Interviewer: What is the target, and where does the binder sit?

Designer: It is a glutaredoxin domain-containing protein from Actinomycetes. A 78-residue minibinder lays its second and third helices across a patch of loops and helices, where a tryptophan lies among polar and charged residues. All structures and binding effects here come from computation, not measurement.

Interviewer: The target sequence is: MAEVTMYGADWCGDCRRSKALLNTTGVEFEMKDVENNEEFTEEARAISGRTNIPVIQFADGKFLVEPSDAELHAELKLRGLVS

The starting binder is: SEAREREEVKRKGKELKERYERVRDKAKREGMSEKTAKRLSIIKFAFENFESKVENGPVADLRTTLNYLENAIRRAAQ

Folding the sequences together gives this model.
Amino acid sequence: MAEVTMYGADWCGDCRRSKALLNTTGVEFEMKDVENNEEFTEEARAISGRTNIPVIQFADGKFLVEPSDAELHAELKLRGLVS
Amino acid sequence: SEAREREEVKRKGKELKERYERVRDKAKREGMSEKTAKRLSIIKFAFENFESKVENGPVADLRTTLNYLENAIRRAAQ
């Protein structure tokens, strides 16, 4: 499992915002695009129990759903992925 | 106004949901291929997301989701 995995879609505004944060901080992440793979919709739902995206999962299994930029940045910092 | 814009988004969402249901029902009657079933499942996921946000989410984001849904439904109907 990558250190950071994001389930999302380009039509999703919250996904675009969180993706921009990851790109700006330089954090490497795996994008699992739900627009093109039905299995990724099933995976996202299995992780959070909901259809809300983005679902951002870390290597230890912890996940965030629709996090604010502050919430996501704090988690990245806690994990040593950003300064 | 935002209230008027949100009502327009809700109306379009309802219209697209009815189109989706017609496409889904036709596919069920005719024998749904695996490809079509997967496309419809992805569309259903996006509708559930849209519906969870329609009352309080940003209207601009809701419009983006509706544009995706309309195009995806059109492709699934072909």
């Amino acid at each position: 499992m990558a250190e950071v995995t994001m389930y999302g879609a380009d039509w999703c505004g919250d996904c675009r915002r969180s993706k921009a944060l990851l790109n700006t901080t330089g954090v490497e992440f795996e994008m699992k695009d739900v627009e093109n793979n039905e299995e990724f919709t099933e995976e996202a739902r299995a992780i959070s129990g909901r259809t809300n995206i983005p679902v951002i999962q870390f290597a230890d299994g912890k996940f965030l759903v629709e996090p604010s930029d502050a919430e996501l940045h704090a988690e990245l910092k806690l994990r040593g992925l950003v300064s | 106004s935002e209230a008027r814009e949100r009502e327009e988004v809700k109306r379009k969402g309802k219209e697209l949901k009815e189109r989706y249901e017609r496409v889904r029902d036709k596919a069920k009657r005719e024998g749904m291929s695996e490809k079509t079933a997967k496309r419809l499942s992805i569309i259903k996921f996006a509708f559930e997301n849209f519906e969870s946000k329609v009352e309080n989410g940003p209207v601009a984001d809701l419009r983006t989701t509706l544009n995706y849904l309309e195009n995806a439904i059109r492709r699934a109907a072909q």

Taking positions to mean the binder's, what about R to Q at position 39 with Y to W at position 68?

Designer: R39 has no lasting target contact, while Y68 rests against target W11 and E35. The mutant scores above the start and becomes the running best. W68 keeps both contacts and adds a hydrogen bond to target E35, a plausible source of the gain, though Q39 could help indirectly.

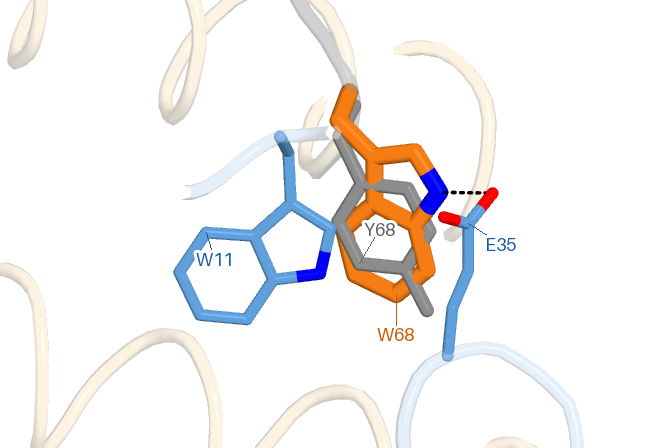
Y to W at position 68 beside target W11 and E35, with the old side chain gray, the new orange and target residues blue. The close-ups each come from a single predicted structure, whose polar contacts are dashed; the description keeps to bonds found in a majority of the models.

Interviewer: From there, E to L at position 48 and D to P at position 61?

Designer: E48 and D61 form salt bridges with target R45 and R16, respectively. Predicted affinity decreases sharply, and no reliable pose emerges. Both charges are removed, and proline may also disturb the third helix.

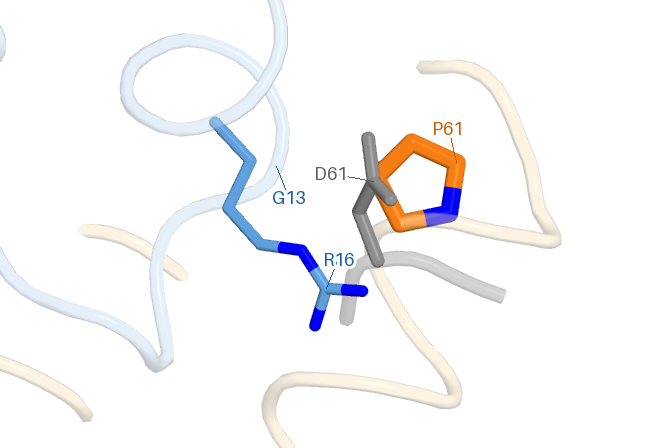
D to P at position 61, near target G13 and R16.

Interviewer: K to L at position 38 and N to M at position 49?

Designer: K38 leans on target E38; N49 touches target W11 and hydrogen-bonds to the backbone of target T51. This scores far below the running best, with uncertain placement. Methionine cannot reproduce the amide's hydrogen bonding, which may contribute.

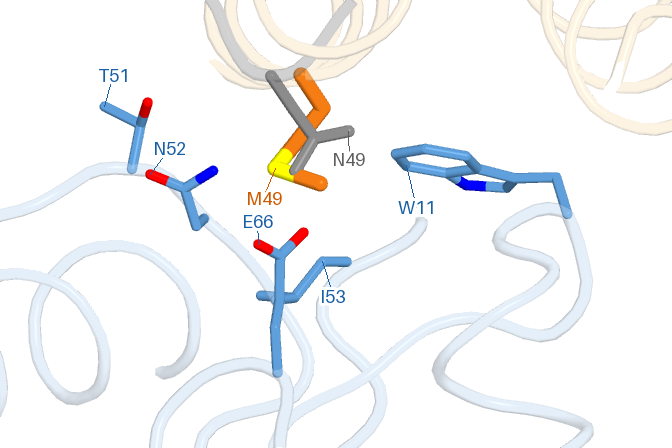
N to M at position 49, near target W11 and T51.

Interviewer: I to M at position 42, F to I at position 45 and E to F at position 48?

Designer: I42 lies along target E35 through E38, F45 covers target T41, T51 and I53, and E48 pairs with target R45. The combination is predicted to be very damaging. M42 meets target W11, V34 and E35, I45 only target W11, and F48 target N52. Unchanged binder N49, T64 and T65 also lose contacts, suggesting that the whole interface shifts.

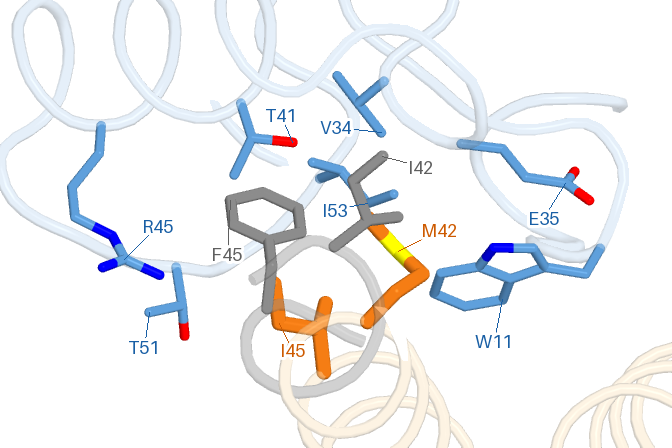
I to M at position 42 and F to I at position 45, near target W11, V34 and T41.

Interviewer: T to L at position 65 with W to F at position 68?

Designer: Both old residues touch target W11; T65 hydrogen-bonds to its backbone, and W68 to target E35. The pair is predicted to stabilize the complex and is carried forward. Both hydrogen bonds go, but the packing remains, binder F45 reaches target V34, and binder D61 no longer sits near the like charge of target D14. Leucine may suit the nonpolar tryptophan ring better than threonine does.

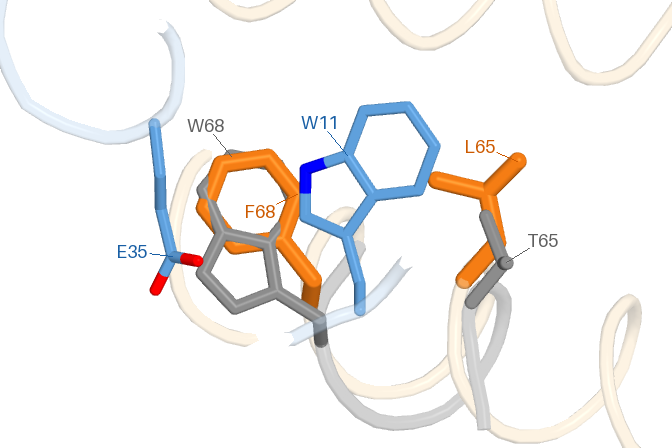
T to L at position 65 and W to F at position 68, beside target W11 and E35.

Interviewer: S to E at position 41, N to E at position 49 and F to N at position 68?

Designer: S41 grazes target E38 and T41, N49 bonds to target T51, and F68 lies against target W11 and E35. The mutant is far inferior by the score, and its binding mode is unresolved. Added acids near an acidic surface and the lost ring could both hurt.

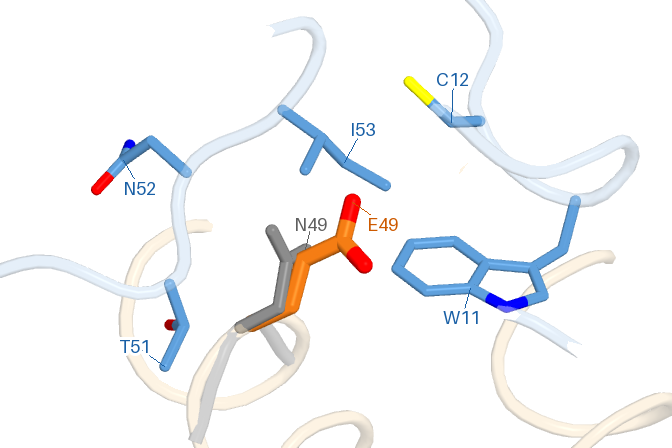
N to E at position 49, overlaid on the earlier pose near target W11 and T51.

Interviewer: E to V at position 48 and L to K at position 65?

Designer: E48 pairs with target R45, and L65 touches target W11. Predicted affinity decreases steeply. No dependable structure results, but valine cannot form the salt bridge, and lysine may fit poorly against the ring.

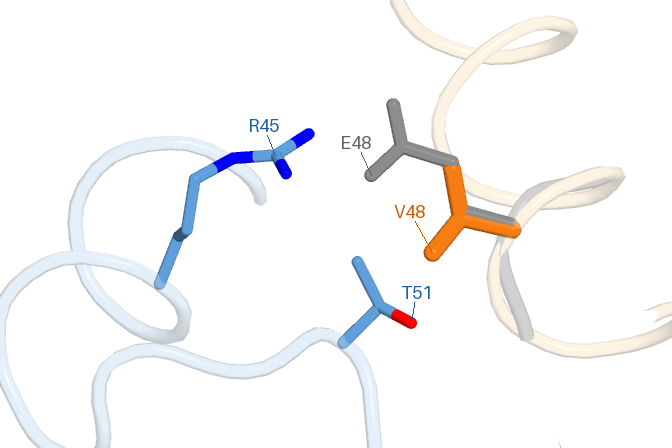
E to V at position 48, overlaid on the earlier pose near target R45 and T51.

Interviewer: K to H at position 38, F to K at position 45 and L to E at position 65?

Designer: K38 meets target E38, F45 sits among target V34, T41, T51 and I53, and L65 meets target W11. These changes are predicted to destabilize the complex greatly, leaving its geometry unclear. Burying charges at two nonpolar contacts is probably costly.

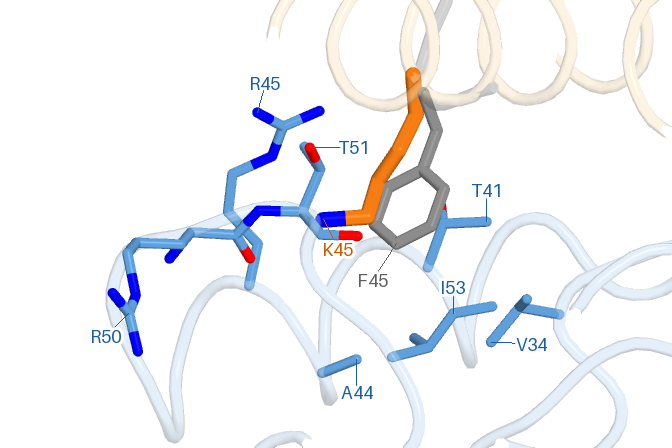
F to K at position 45, overlaid on the earlier pose near target V34, T41 and I53.

Interviewer: I to H at position 42 with K to T at position 53?

Designer: I42 follows target E35 through E38, while K53 bridges target D14 and E66. The mutant scores far below the running best and cannot be placed reliably. Threonine gives up the charge pairing, and histidine may fit less snugly than isoleucine.

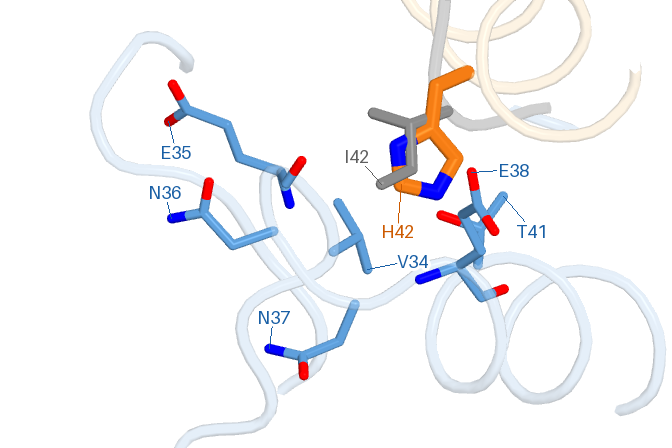
I to H at position 42, near target E35 through E38.

Interviewer: K to H at position 38 with F to L at position 68?

Designer: K38 contacts target E38, and F68 target W11 and E35. Together the changes are predicted to be highly damaging, with no trustworthy pose. Losing the flat aromatic face could matter, although the histidine's share is unknown.

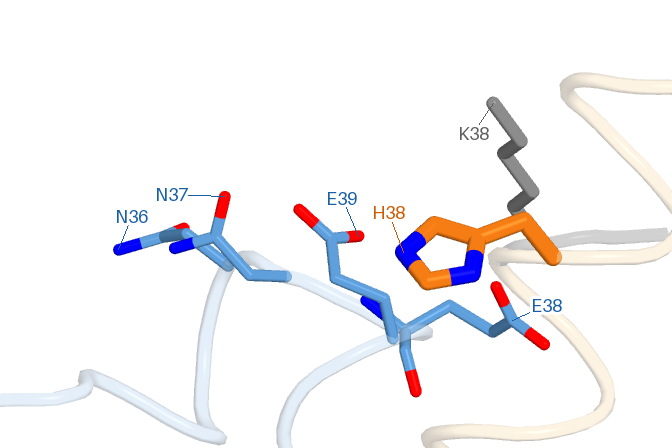
K to H at position 38, overlaid on the earlier pose near target E38.

Interviewer: E to D at position 55 and L to T at position 65?

Designer: E55 sits in a loop without a persistent target contact; L65 touches target W11. This mutant is inferior by the score. D55 still has no steady partner and T65 still reaches target W11, so leucine's larger nonpolar surface may be the difference.

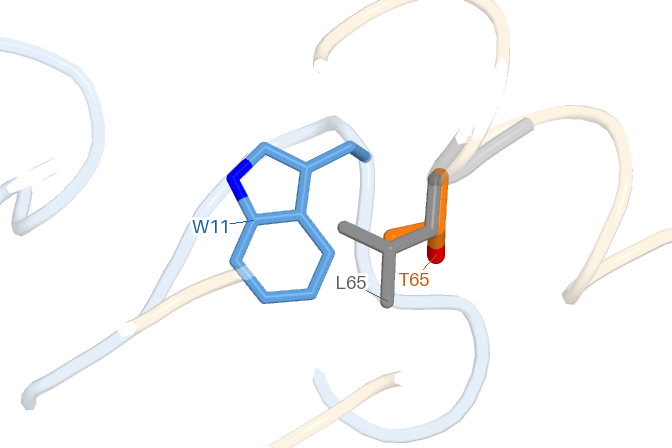
L to T at position 65, beside target W11.

Interviewer: F to T at position 45 and L to F at position 65?

Designer: F45 spans target V34, T41, T51 and I53, and L65 adjoins target W11. Predicted affinity decreases greatly, and the arrangement is uncertain. Threonine is probably too small for that patch, while phenylalanine may crowd position 65.

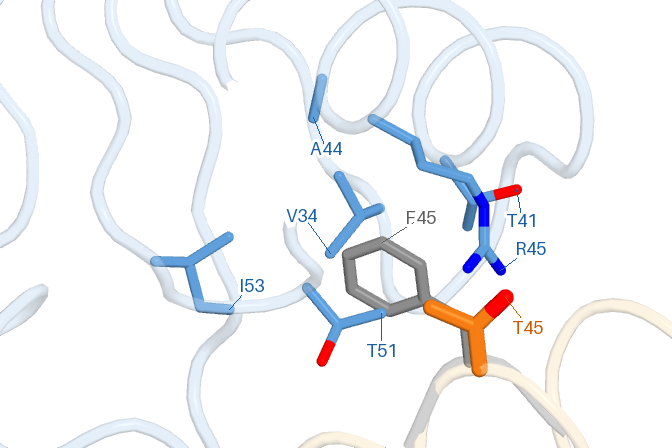
F to T at position 45, overlaid on the earlier pose near target T41, T51 and I53.

Interviewer: N to D at position 49, K to N at position 53 and F to H at position 68?

Designer: N49 bonds to target T51, K53 pairs with target D14 and E66, and F68 covers target W11 and E35. The result scores far lower and has no convincing pose. Adding an acid while removing a base likely suits this acidic region poorly.

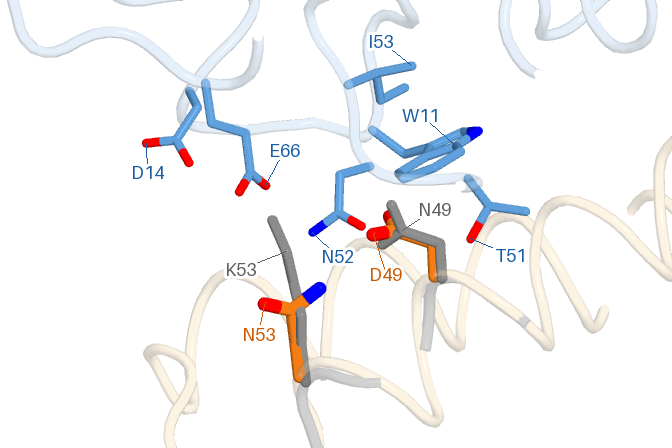
N to D at position 49 and K to N at position 53, overlaid on the earlier pose near target D14, T51 and E66.

Interviewer: I to N at position 42 and F to A at position 45?

Designer: I42 lines target E35 through E38, and F45 fills the patch around target T41 and I53. This is predicted to destabilize the complex severely. The new contacts are uncertain, but the loss of so much hydrophobic surface is a likely cause.

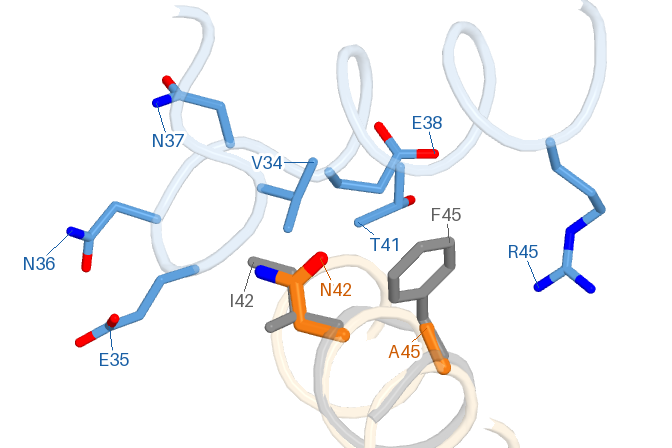
I to N at position 42 and F to A at position 45, overlaid on the earlier pose near target E35, E38 and T41.

Interviewer: I to Y at position 42 with F to L at position 68?

Designer: I42 runs beside target E35 through E38, and F68 beside target W11 and E35. By the score, the mutant is far inferior, and it finds no clear placement. Tyrosine may be too bulky, and leucine may cover the target tryptophan less well.

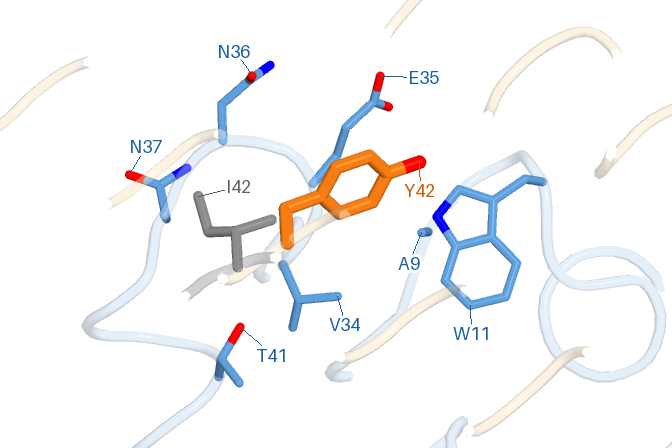
I to Y at position 42, near target V34 through N37.

Interviewer: K to A at position 44, F to L at position 47 and F to W at position 68?

Designer: Only F68 steadily touches the target, at W11 and E35. The set is predicted to be advantageous and becomes the running best. W68 keeps that packing and regains the hydrogen bond to target E35. That may explain the gain, though A44 and L47, still without steady contacts, could act through the fold.

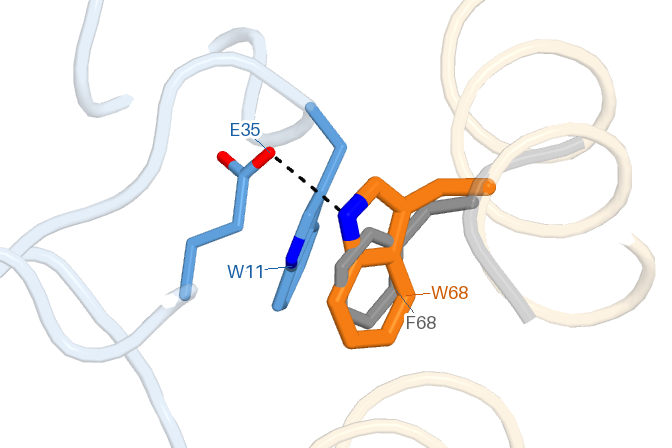
F to W at position 68, beside target W11 and E35.

Interviewer: K to E at position 38, F to M at position 45 and L to F at position 65?

Designer: K38 touches target E38, F45 target V34, T41, A44, T51 and I53, and L65 target W11. Predicted affinity decreases sharply. Binder E38 bonds to the backbone of target E38 but sits near its like charge. M45 trades target A44, T51 and I53 for W11, which F65 also touches, and binder E48 loses its salt bridge. Repulsion and altered packing may both contribute.

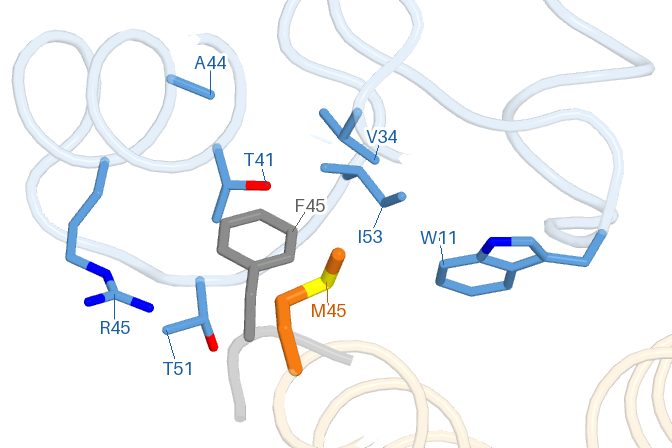
F to M at position 45, near target W11, V34 and T41.

Interviewer: N to D at position 49 and T to I at position 64?

Designer: Both old residues touch target W11, and N49 hydrogen-bonds to target T51. The mutant scores far below the running best. I64 keeps its contact, but D49 loses the asparagine's interactions and sits near negatively charged target E66. New hydrogen bonds elsewhere apparently fail to compensate.

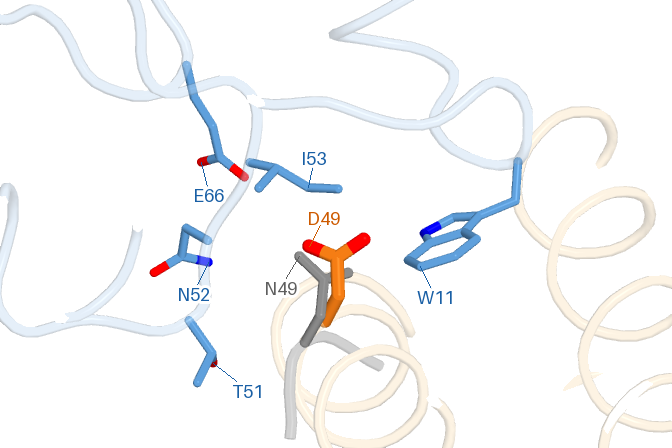
N to D at position 49, near target W11, T51 and E66.

Interviewer: K to H at position 38 and I to Q at position 42?

Designer: K38 rests on target E38, and I42 along target E35 through E38. The pair is predicted to be strongly damaging. H38 gains a hydrogen bond to target E38, but Q42 retains only target E35, and binder N49 loses its bonds to target T51. Isoleucine may help hold the helix in register.

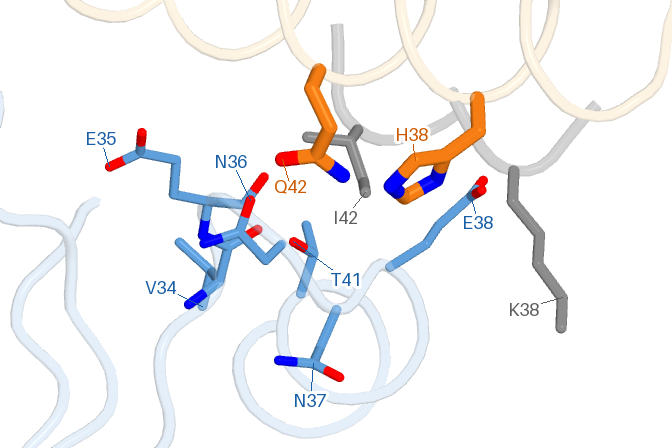
I to Q at position 42 and K to H at position 38, near target E35 through E38.

Interviewer: Which design is best overall?

Designer: The one carrying Q39, A44, L47, L65 and W68, which scores far above the start and has a confidently predicted interface: SEAREREEVKRKGKELKERYERVRDKAKREGMSEKTAKQLSIIAFALENFESKVENGPVADLRTLLNWLENAIRRAAQ

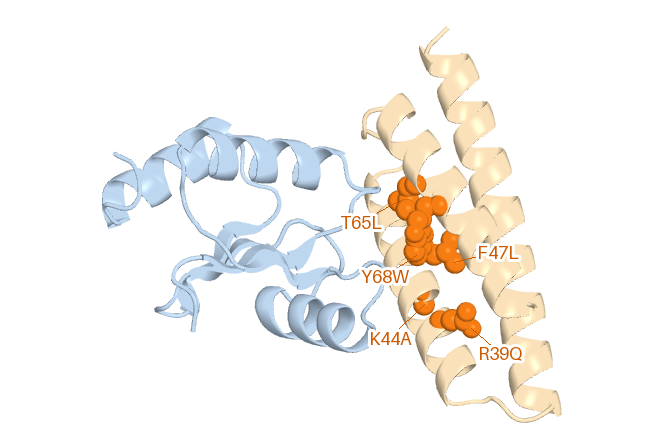
The final complex, with the target pale blue, the binder pale orange and side chains that differ from the start as orange spheres.

Interviewer: What does this target want from a binder?

Designer: The changes come in groups, so individual preferences are inferences. Around target W11, the predictions favor leucine at position 65 and an aromatic ring at 68, probably tryptophan, which also bonds to target E35. On the second helix they favor compact, hydrophobic isoleucine at 42, phenylalanine's broad ring at 45, and neutral asparagine at 49 to bond with the backbone of target T51.

They also favor complementary charges: binder K38 near target E38, E48 opposite target R45, K53 with target D14 and E66, and D61 with target R16. They disfavor acids at 38 or 49, smaller or charged residues at 45, polar or bulky replacements at 42, charge or an aromatic ring at 65, and giving up the salt bridges.